# Mutating a minibinder against pneumococcal N-acetylneuraminate epimerase

A protein surface that mixes hydrocarbon with charge poses a problem of chemistry and fit. A binder has to cover the nonpolar side chains while supplying partners for any polar groups it takes away from water. The site studied here, on N-acetylneuraminate epimerase from Streptococcus pneumoniae, was such a surface: a helix bearing isoleucine and valine, bordered by loops rich in asparagine and charged residues. All structures and effects described below came from computation, and none was measured by experiment.

Target sequence: MFNIETQELFKKSDFPVSGRGQGLSVKYQNELYYLGGANNEAYLDGYKYSLKKDKWEKLEFELPSSVLGASSIQINESGLLILGGFNEIVYNKAVIDLATPGYREEYFSKGRDFFNWNRSMRILDLETGKVKIIANDERFALCGAGFLKTDNGYYVVSGECSPGRRTSDILLLEEEM

Starting binder, 73 residues: LNEADLDPDERWSYRYARQTVDLAKALLGRGEEARAWRIFRRTMLDHHGMTDDEARAFFEQVKREFAAEVAAQ

The binder met the site with two helices. In helix 1, Asp9, Trp12 and Arg15 engaged the target's Asp113–Arg119 stretch, while residues from Tyr16 to Arg30 followed the target's Asn87–Ile96 segment. Helix 2 reached the target loops around Glu41 and Pro64. Each candidate was made from the running best, initially this design, and compared with it.

## Thr20→Val and Leu27→Phe

Carrying Thr20→Val and Leu27→Phe, the binder was predicted to bind far more weakly than the running best. Both mutations lay in helix 1. Thr20 had only grazed the target's Ile89, and valine, with a methyl in place of the hydroxyl, settled against it. Phe27 rested on the target's Ile96, as leucine had. The contacts did not explain so large a loss, and this candidate could not divide the blame between the two mutations. Both were dropped.

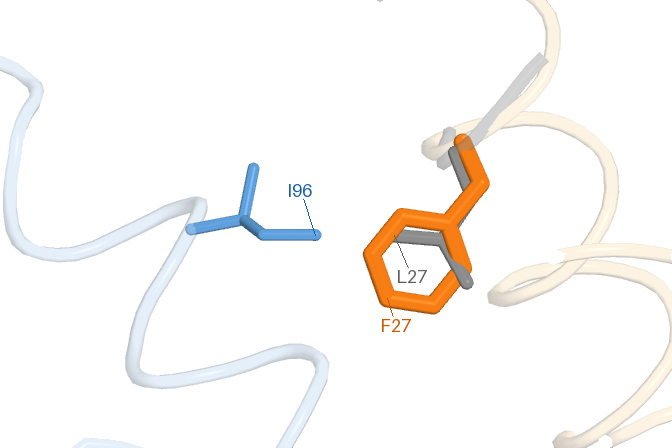
Leu27→Phe beside the target's Ile96, with the old side chain in gray, the new one in orange and the target in blue. These views use one predicted model apiece and draw its polar contacts as dashes; some don't hold up in repeat predictions, and the text doesn't count them.

## Pro8→Val

Predicted affinity for the Pro8→Val variant went down. Early in helix 1, Pro8 had brushed the target's Arg119 and Glu138, and valine made firmer contact with Arg119. However, the binder's Trp12 lost its backbone-mediated hydrogen bonds with the target's Asn116 and Trp117, forming a different bond to Asn116 instead. Proline restricts the backbone and often suits the start of a helix, so it may have helped hold Trp12 in position. Pro8 was kept.

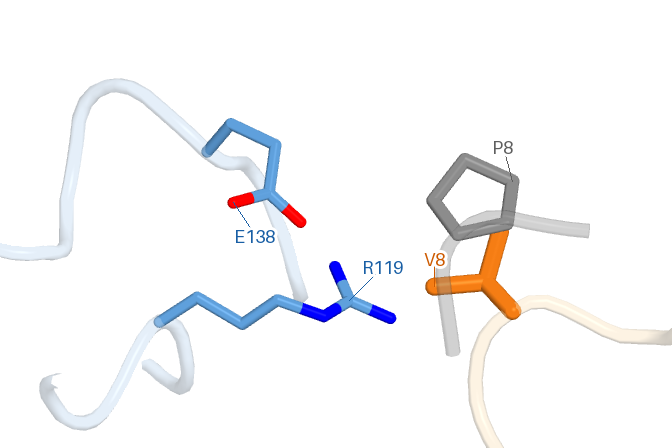
Pro8→Val with the target's Arg119 and Glu138.

## Arg15→Phe

Here Arg15→Phe was examined, and modelled binding was diminished by it. From helix 1, Arg15 had lain against the target's Asp113 and Asn116 and formed a salt bridge with Asp113. Phenylalanine still touched the aspartate but offered it no countercharge. The binder's Gln19 also lost its hydrogen bond to the target's Asn87, although Trp12 gained one to Asn116. An aromatic ring was probably a poor neighbor for this carboxylate, and the arginine stayed.

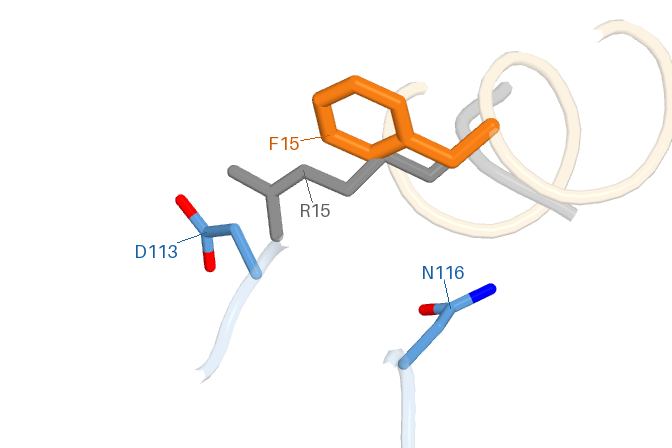
Arg15→Phe with the target's Asp113 and Asn116.

## Ile39→Ser and His47→Tyr

Against the target, Ile39→Ser with His47→Tyr made for an essentially unchanged binder in the prediction. In helix 2, Ile39 had skimmed the target's Ile89 and Asn92, and the smaller serine skimmed only Ile89. His47 had hydrogen-bonded to the backbone of the target's Pro64, whereas tyrosine found no lasting partner.

Elsewhere, the binder's Trp12 and Gln19 gained hydrogen bonds to the target's Asn116, and its Glu3 came near the like-charged Asp113. Either the mutated positions mattered little or gains and losses cancelled. Neither mutation was retained.

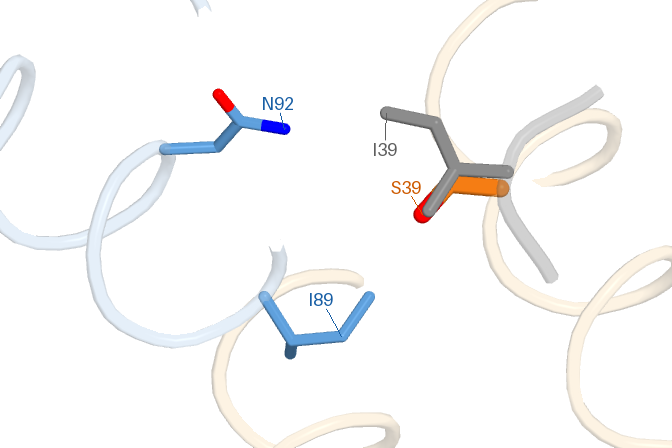
Ile39→Ser with the target's Ile89 and Asn92.

## Trp12→Tyr

The Trp12→Tyr variant showed a gain in predicted affinity. Tryptophan, in helix 1, had leaned on the target's Asn116 and Arg119 and hydrogen-bonded to the backbone of Asn116 and Trp117. Tyrosine gave up those bonds but preserved the one from its own backbone to Asn116, and its contacts extended to Asn118. The binder's Gln19 also gained a hydrogen bond to Asn116.

A flat ring can lie along amide and guanidinium groups, and in this setting the smaller ring may have fitted the loop more comfortably. The candidate became the running best.

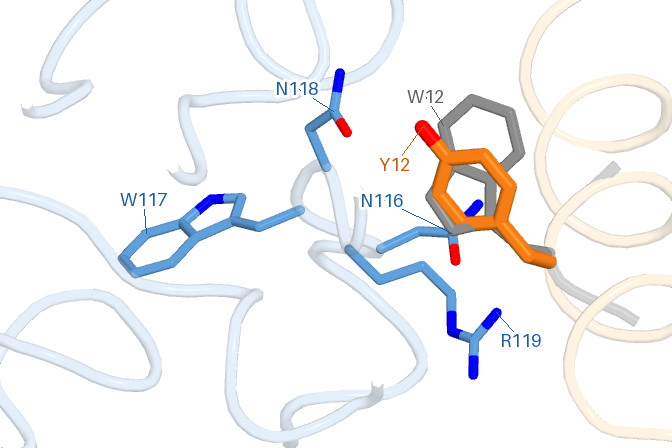
Trp12→Tyr with the target's Asn116, Trp117, Asn118 and Arg119.

## Thr20→Arg and Asp22→His

With Thr20→Arg and Asp22→His, the binder's predicted binding was severely impaired, and it could no longer be placed reliably on the target. These helix 1 positions had been marginal, with Thr20 just reaching the target's Ile89 and Asp22 just reaching Lys93. A long, charged arginine could have crowded the isoleucine, while histidine removed a negative charge near the lysine. Without a trustworthy complex, both explanations remained guesses. The pair was discarded.

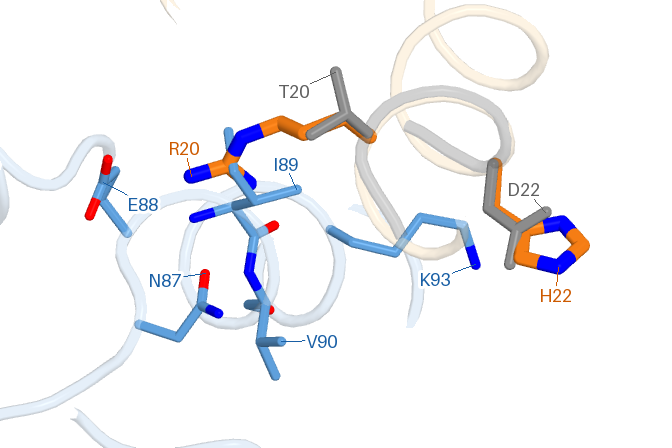
Thr20→Arg and Asp22→His laid onto the earlier design's pose, with the target's Asn87, Glu88, Ile89, Val90 and Lys93.

## Arg35→Lys

Predicted affinity for the Arg35→Lys variant stayed about the same. Arg35, in helix 2, had formed a salt bridge with the target's Glu41, and lysine formed one too. This suggested that a positive charge on a long side chain mattered more than the particular shape of the guanidinium group. With no clear gain, Arg35 remained.

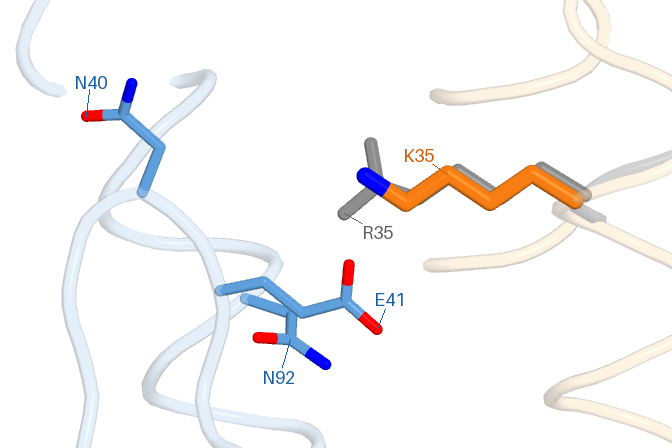
Arg35→Lys with the target's Asn40, Glu41 and Asn92.

## Tyr16→Lys

When Tyr16→Lys was examined, computed binding was enhanced. In helix 1, Tyr16 had touched the target's Asn87 and Ile89 and hydrogen-bonded to Glu88. Lysine gave up the Asn87 contact but stayed against Ile89 and formed a salt bridge with Glu88. Meanwhile, the binder's Asp9 came against the target's Asn136, and Gln19 lost its bond to Asn116.

Lysine plausibly suited both neighbors, offering a hydrocarbon stem to the isoleucine and a charged tip to the glutamate. It joined Tyr12 in the running best.

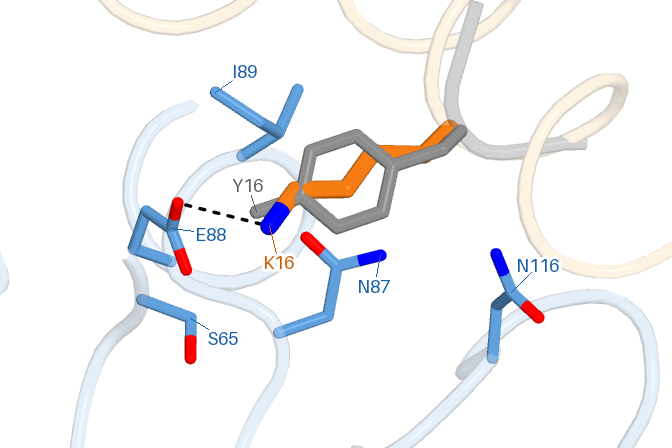
Tyr16→Lys with the target's Ser65, Asn87, Glu88, Ile89 and Asn116.

## Leu23→Ile and Arg35→Glu

Leu23→Ile together with Arg35→Glu made for a far worse predicted binder, with no dependable bound arrangement. Leu23, in helix 1, had nestled among the target's Ile89, Asn92 and Lys93. Isoleucine has the same mass but branches closer to the backbone, which could have spoiled that fit. In helix 2, glutamate put a negative charge where Arg35 had paired with the target's Glu41, inviting repulsion. Either mutation might have been responsible, and neither was kept.

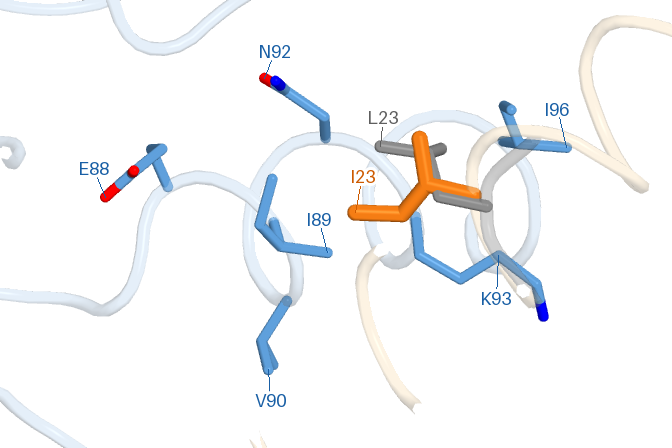
Leu23→Ile laid onto the earlier design's pose, with the target's Glu88, Ile89, Val90, Asn92, Lys93 and Ile96.

## Thr20→Val

Thr20→Val, assessed alone, brought a loss in predicted affinity. Valine again turned threonine's glancing contact with the target's Ile89 into a closer one, so the contacts gave no reason for the decline. The result suggested that valine had contributed to the earlier loss alongside Leu27→Phe, although the rest of the binder had since changed. More hydrophobic contact did not guarantee a better prediction, and Thr20 stayed.

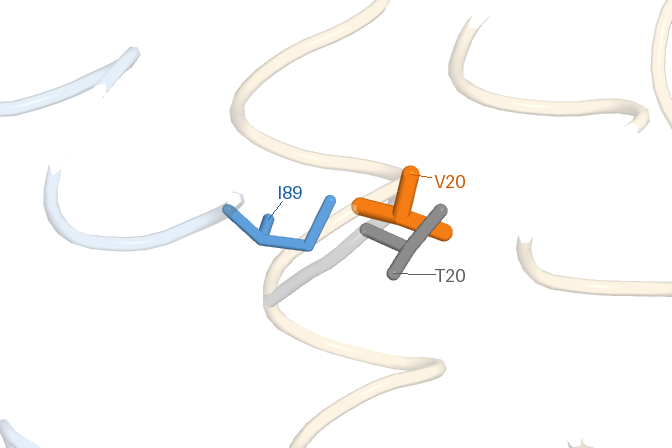
Thr20→Val beside the target's Ile89.

## Arg42→Tyr

Carrying Arg42→Tyr, the binder roughly matched the running best in modelled binding. At this stage Arg42, in helix 2, touched the target's Leu44, formed a salt bridge with Glu62 and hydrogen-bonded to the backbone of Leu63. Tyrosine lost Glu62 but preserved the other interactions, and the binder's Asp46 moved against the target's Pro64. The salt bridge thus appeared dispensable, or its loss was compensated. The mutation was not carried forward.

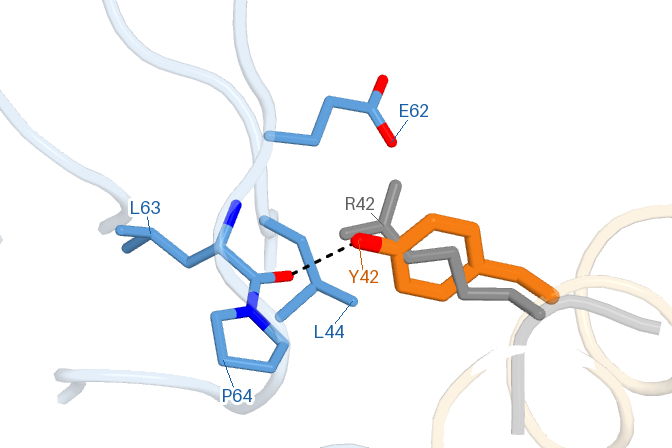
Arg42→Tyr with the target's Leu44, Glu62, Leu63 and Pro64.

## Leu23→Val

Predicted affinity for the Leu23→Val variant fell steeply, and no credible complex emerged. This time the damage could be assigned to position 23 of helix 1 alone. Valine is shorter than leucine and less favorable in a helix, and it probably could not fill the space among the target's Ile89, Asn92 and Lys93. Like the isoleucine tried earlier, it branches at the beta carbon, hinting that leucine's shape mattered as well as its hydrophobicity. Leu23 was retained.

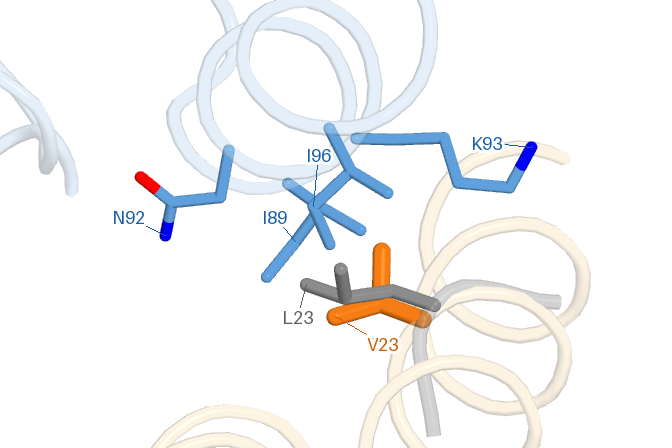
Leu23→Val laid onto the earlier design's pose, with the target's Ile89, Asn92, Lys93 and Ile96.

## Arg35→Ile

Next came Arg35→Ile, which diminished predicted binding. The salt bridge from helix 2 to the target's Glu41 disappeared, and isoleucine made no persistent contact in its place. A regained hydrogen bond between the binder's Gln19 and the target's Asn116 evidently did not compensate. Since lysine had been tolerated here, the missing positive charge was the likely cause. Arg35 stayed.

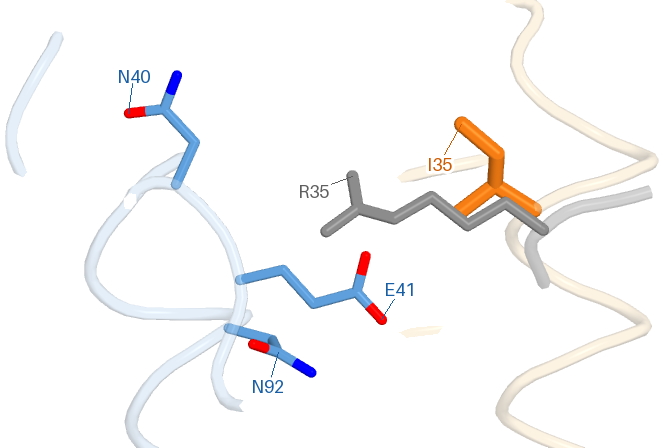
Arg35→Ile with the target's Asn40, Glu41 and Asn92.

## Tyr12→Trp and Ser13→Ala

Against the target, Tyr12→Trp with Ser13→Ala made for a better predicted binder. Back in helix 1, tryptophan restored the hydrogen bonds to the backbone of the target's Asn116 and Trp117 and gave up tyrosine's contact with Asn118. Neither serine nor alanine at position 13 had a sustained contact with the target. In helix 2, Asp46 and His47 settled against the target's Pro64, while Arg42 left Leu44.

Alanine favors a helix more than serine does and may have steadied this segment. Tryptophan, previously outdone by tyrosine, may also have fared differently with Lys16 present. The two effects were not separated, and both mutations entered the running best.

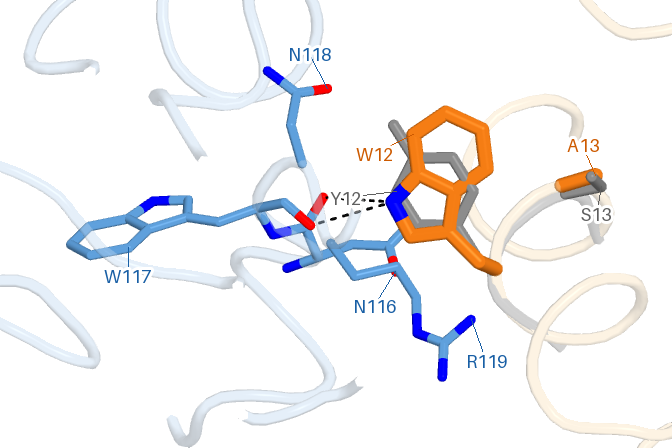
Tyr12→Trp and Ser13→Ala with the target's Asn116, Trp117, Asn118 and Arg119.

## Lys16→Tyr and Asp46→Asn

The variant with Lys16→Tyr and Asp46→Asn showed a loss in computed affinity. In helix 1, tyrosine regained contact with the target's Asn87 and kept Ile89, but reduced the salt bridge with Glu88 to a hydrogen bond. In helix 2, Asn46 touched the target's Pro64 as aspartate had, and Arg42 returned to Leu44. The earlier advantage of lysine over tyrosine made position 16 the likelier cause, though a contribution from Asn46 could not be excluded. Both were set aside.

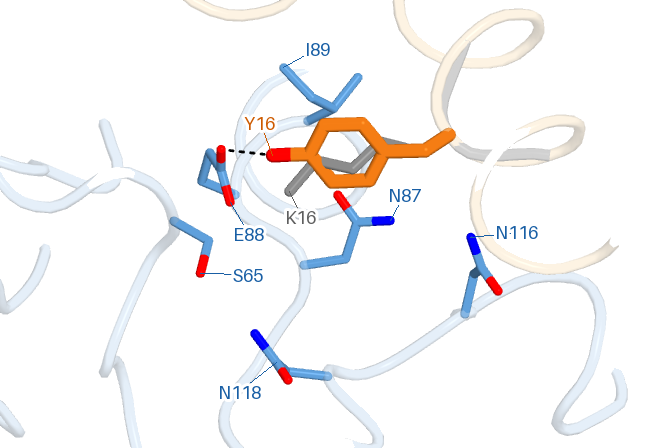
Lys16→Tyr with the target's Ser65, Asn87, Glu88, Ile89, Asn116 and Asn118.

## Pro8→Gln and Leu23→Trp

Bearing Pro8→Gln and Leu23→Trp, the binder was greatly impaired in predicted binding. Both helix 1 mutations added contacts. Where proline had grazed the target's Arg119, glutamine touched and hydrogen-bonded to Glu138. Trp23 kept leucine's partners and also reached the target's Ile96.

However, the binder's Ala26 lost the target's Lys93 and its Leu27 lost Ile96, as though the bulky indole had propped the helices apart. Replacing Pro8 had also been costly before, so the loss could not be pinned on tryptophan alone. Neither mutation was kept.

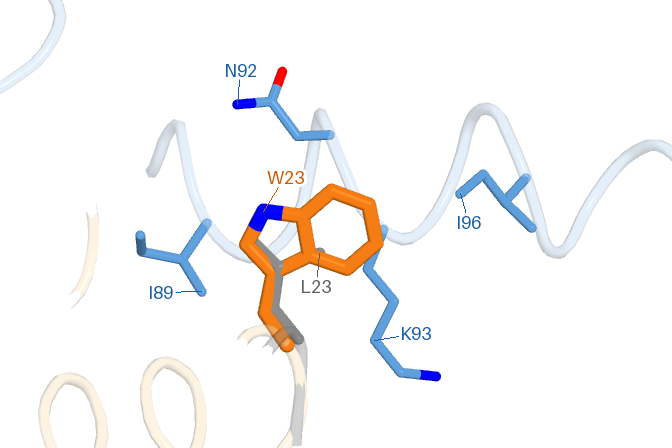
Leu23→Trp with the target's Ile89, Asn92, Lys93 and Ile96.

## The final design

The best design overall came from the Tyr12→Trp and Ser13→Ala candidate. Because position 12 had returned to tryptophan, it differed from the start only by Ser13→Ala and Tyr16→Lys. Its predicted binding was far better than the starting binder's, and its interface was modelled with confidence.

Final sequence: LNEADLDPDERWAYRKARQTVDLAKALLGRGEEARAWRIFRRTMLDHHGMTDDEARAFFEQVKREFAAEVAAQ

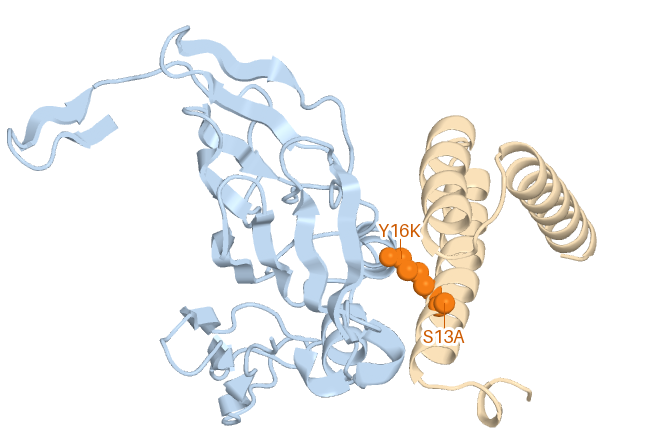
The whole final complex, with the target in pale blue, the binder in pale orange and the side chains that differ from the start as orange spheres.

## What this target wants from a binder

The predictions favored a closely fitted nonpolar center. Binder position 23 did best as leucine against the target's Ile89, Asn92 and Lys93, with Ala26, Leu27 and Arg30 continuing the contact toward Ile96. Around that center, they favored positive side chains facing the target's acids: Arg15 for Asp113, Lys16 for Glu88, and arginine or lysine at position 35 for Glu41. Position 42 accepted arginine or tyrosine, both of which bonded to the target's Leu63 backbone.

An aromatic ring at binder position 12 suited the target's Asn116–Arg119 loop, with the choice between tyrosine and tryptophan possibly depending on nearby residues. Ala13 was favored in combination with Trp12. The binder's Asp9, Gln19 and Arg38 supplied further polar contacts, though none was tested by mutation.

The predictions argued against hydrophobic replacements for the charges at positions 15 and 35, and against valine at 8, 20 or 23. Every candidate that altered Pro8, Thr20 or Leu23 fared worse, even when the new side chain touched more of the target.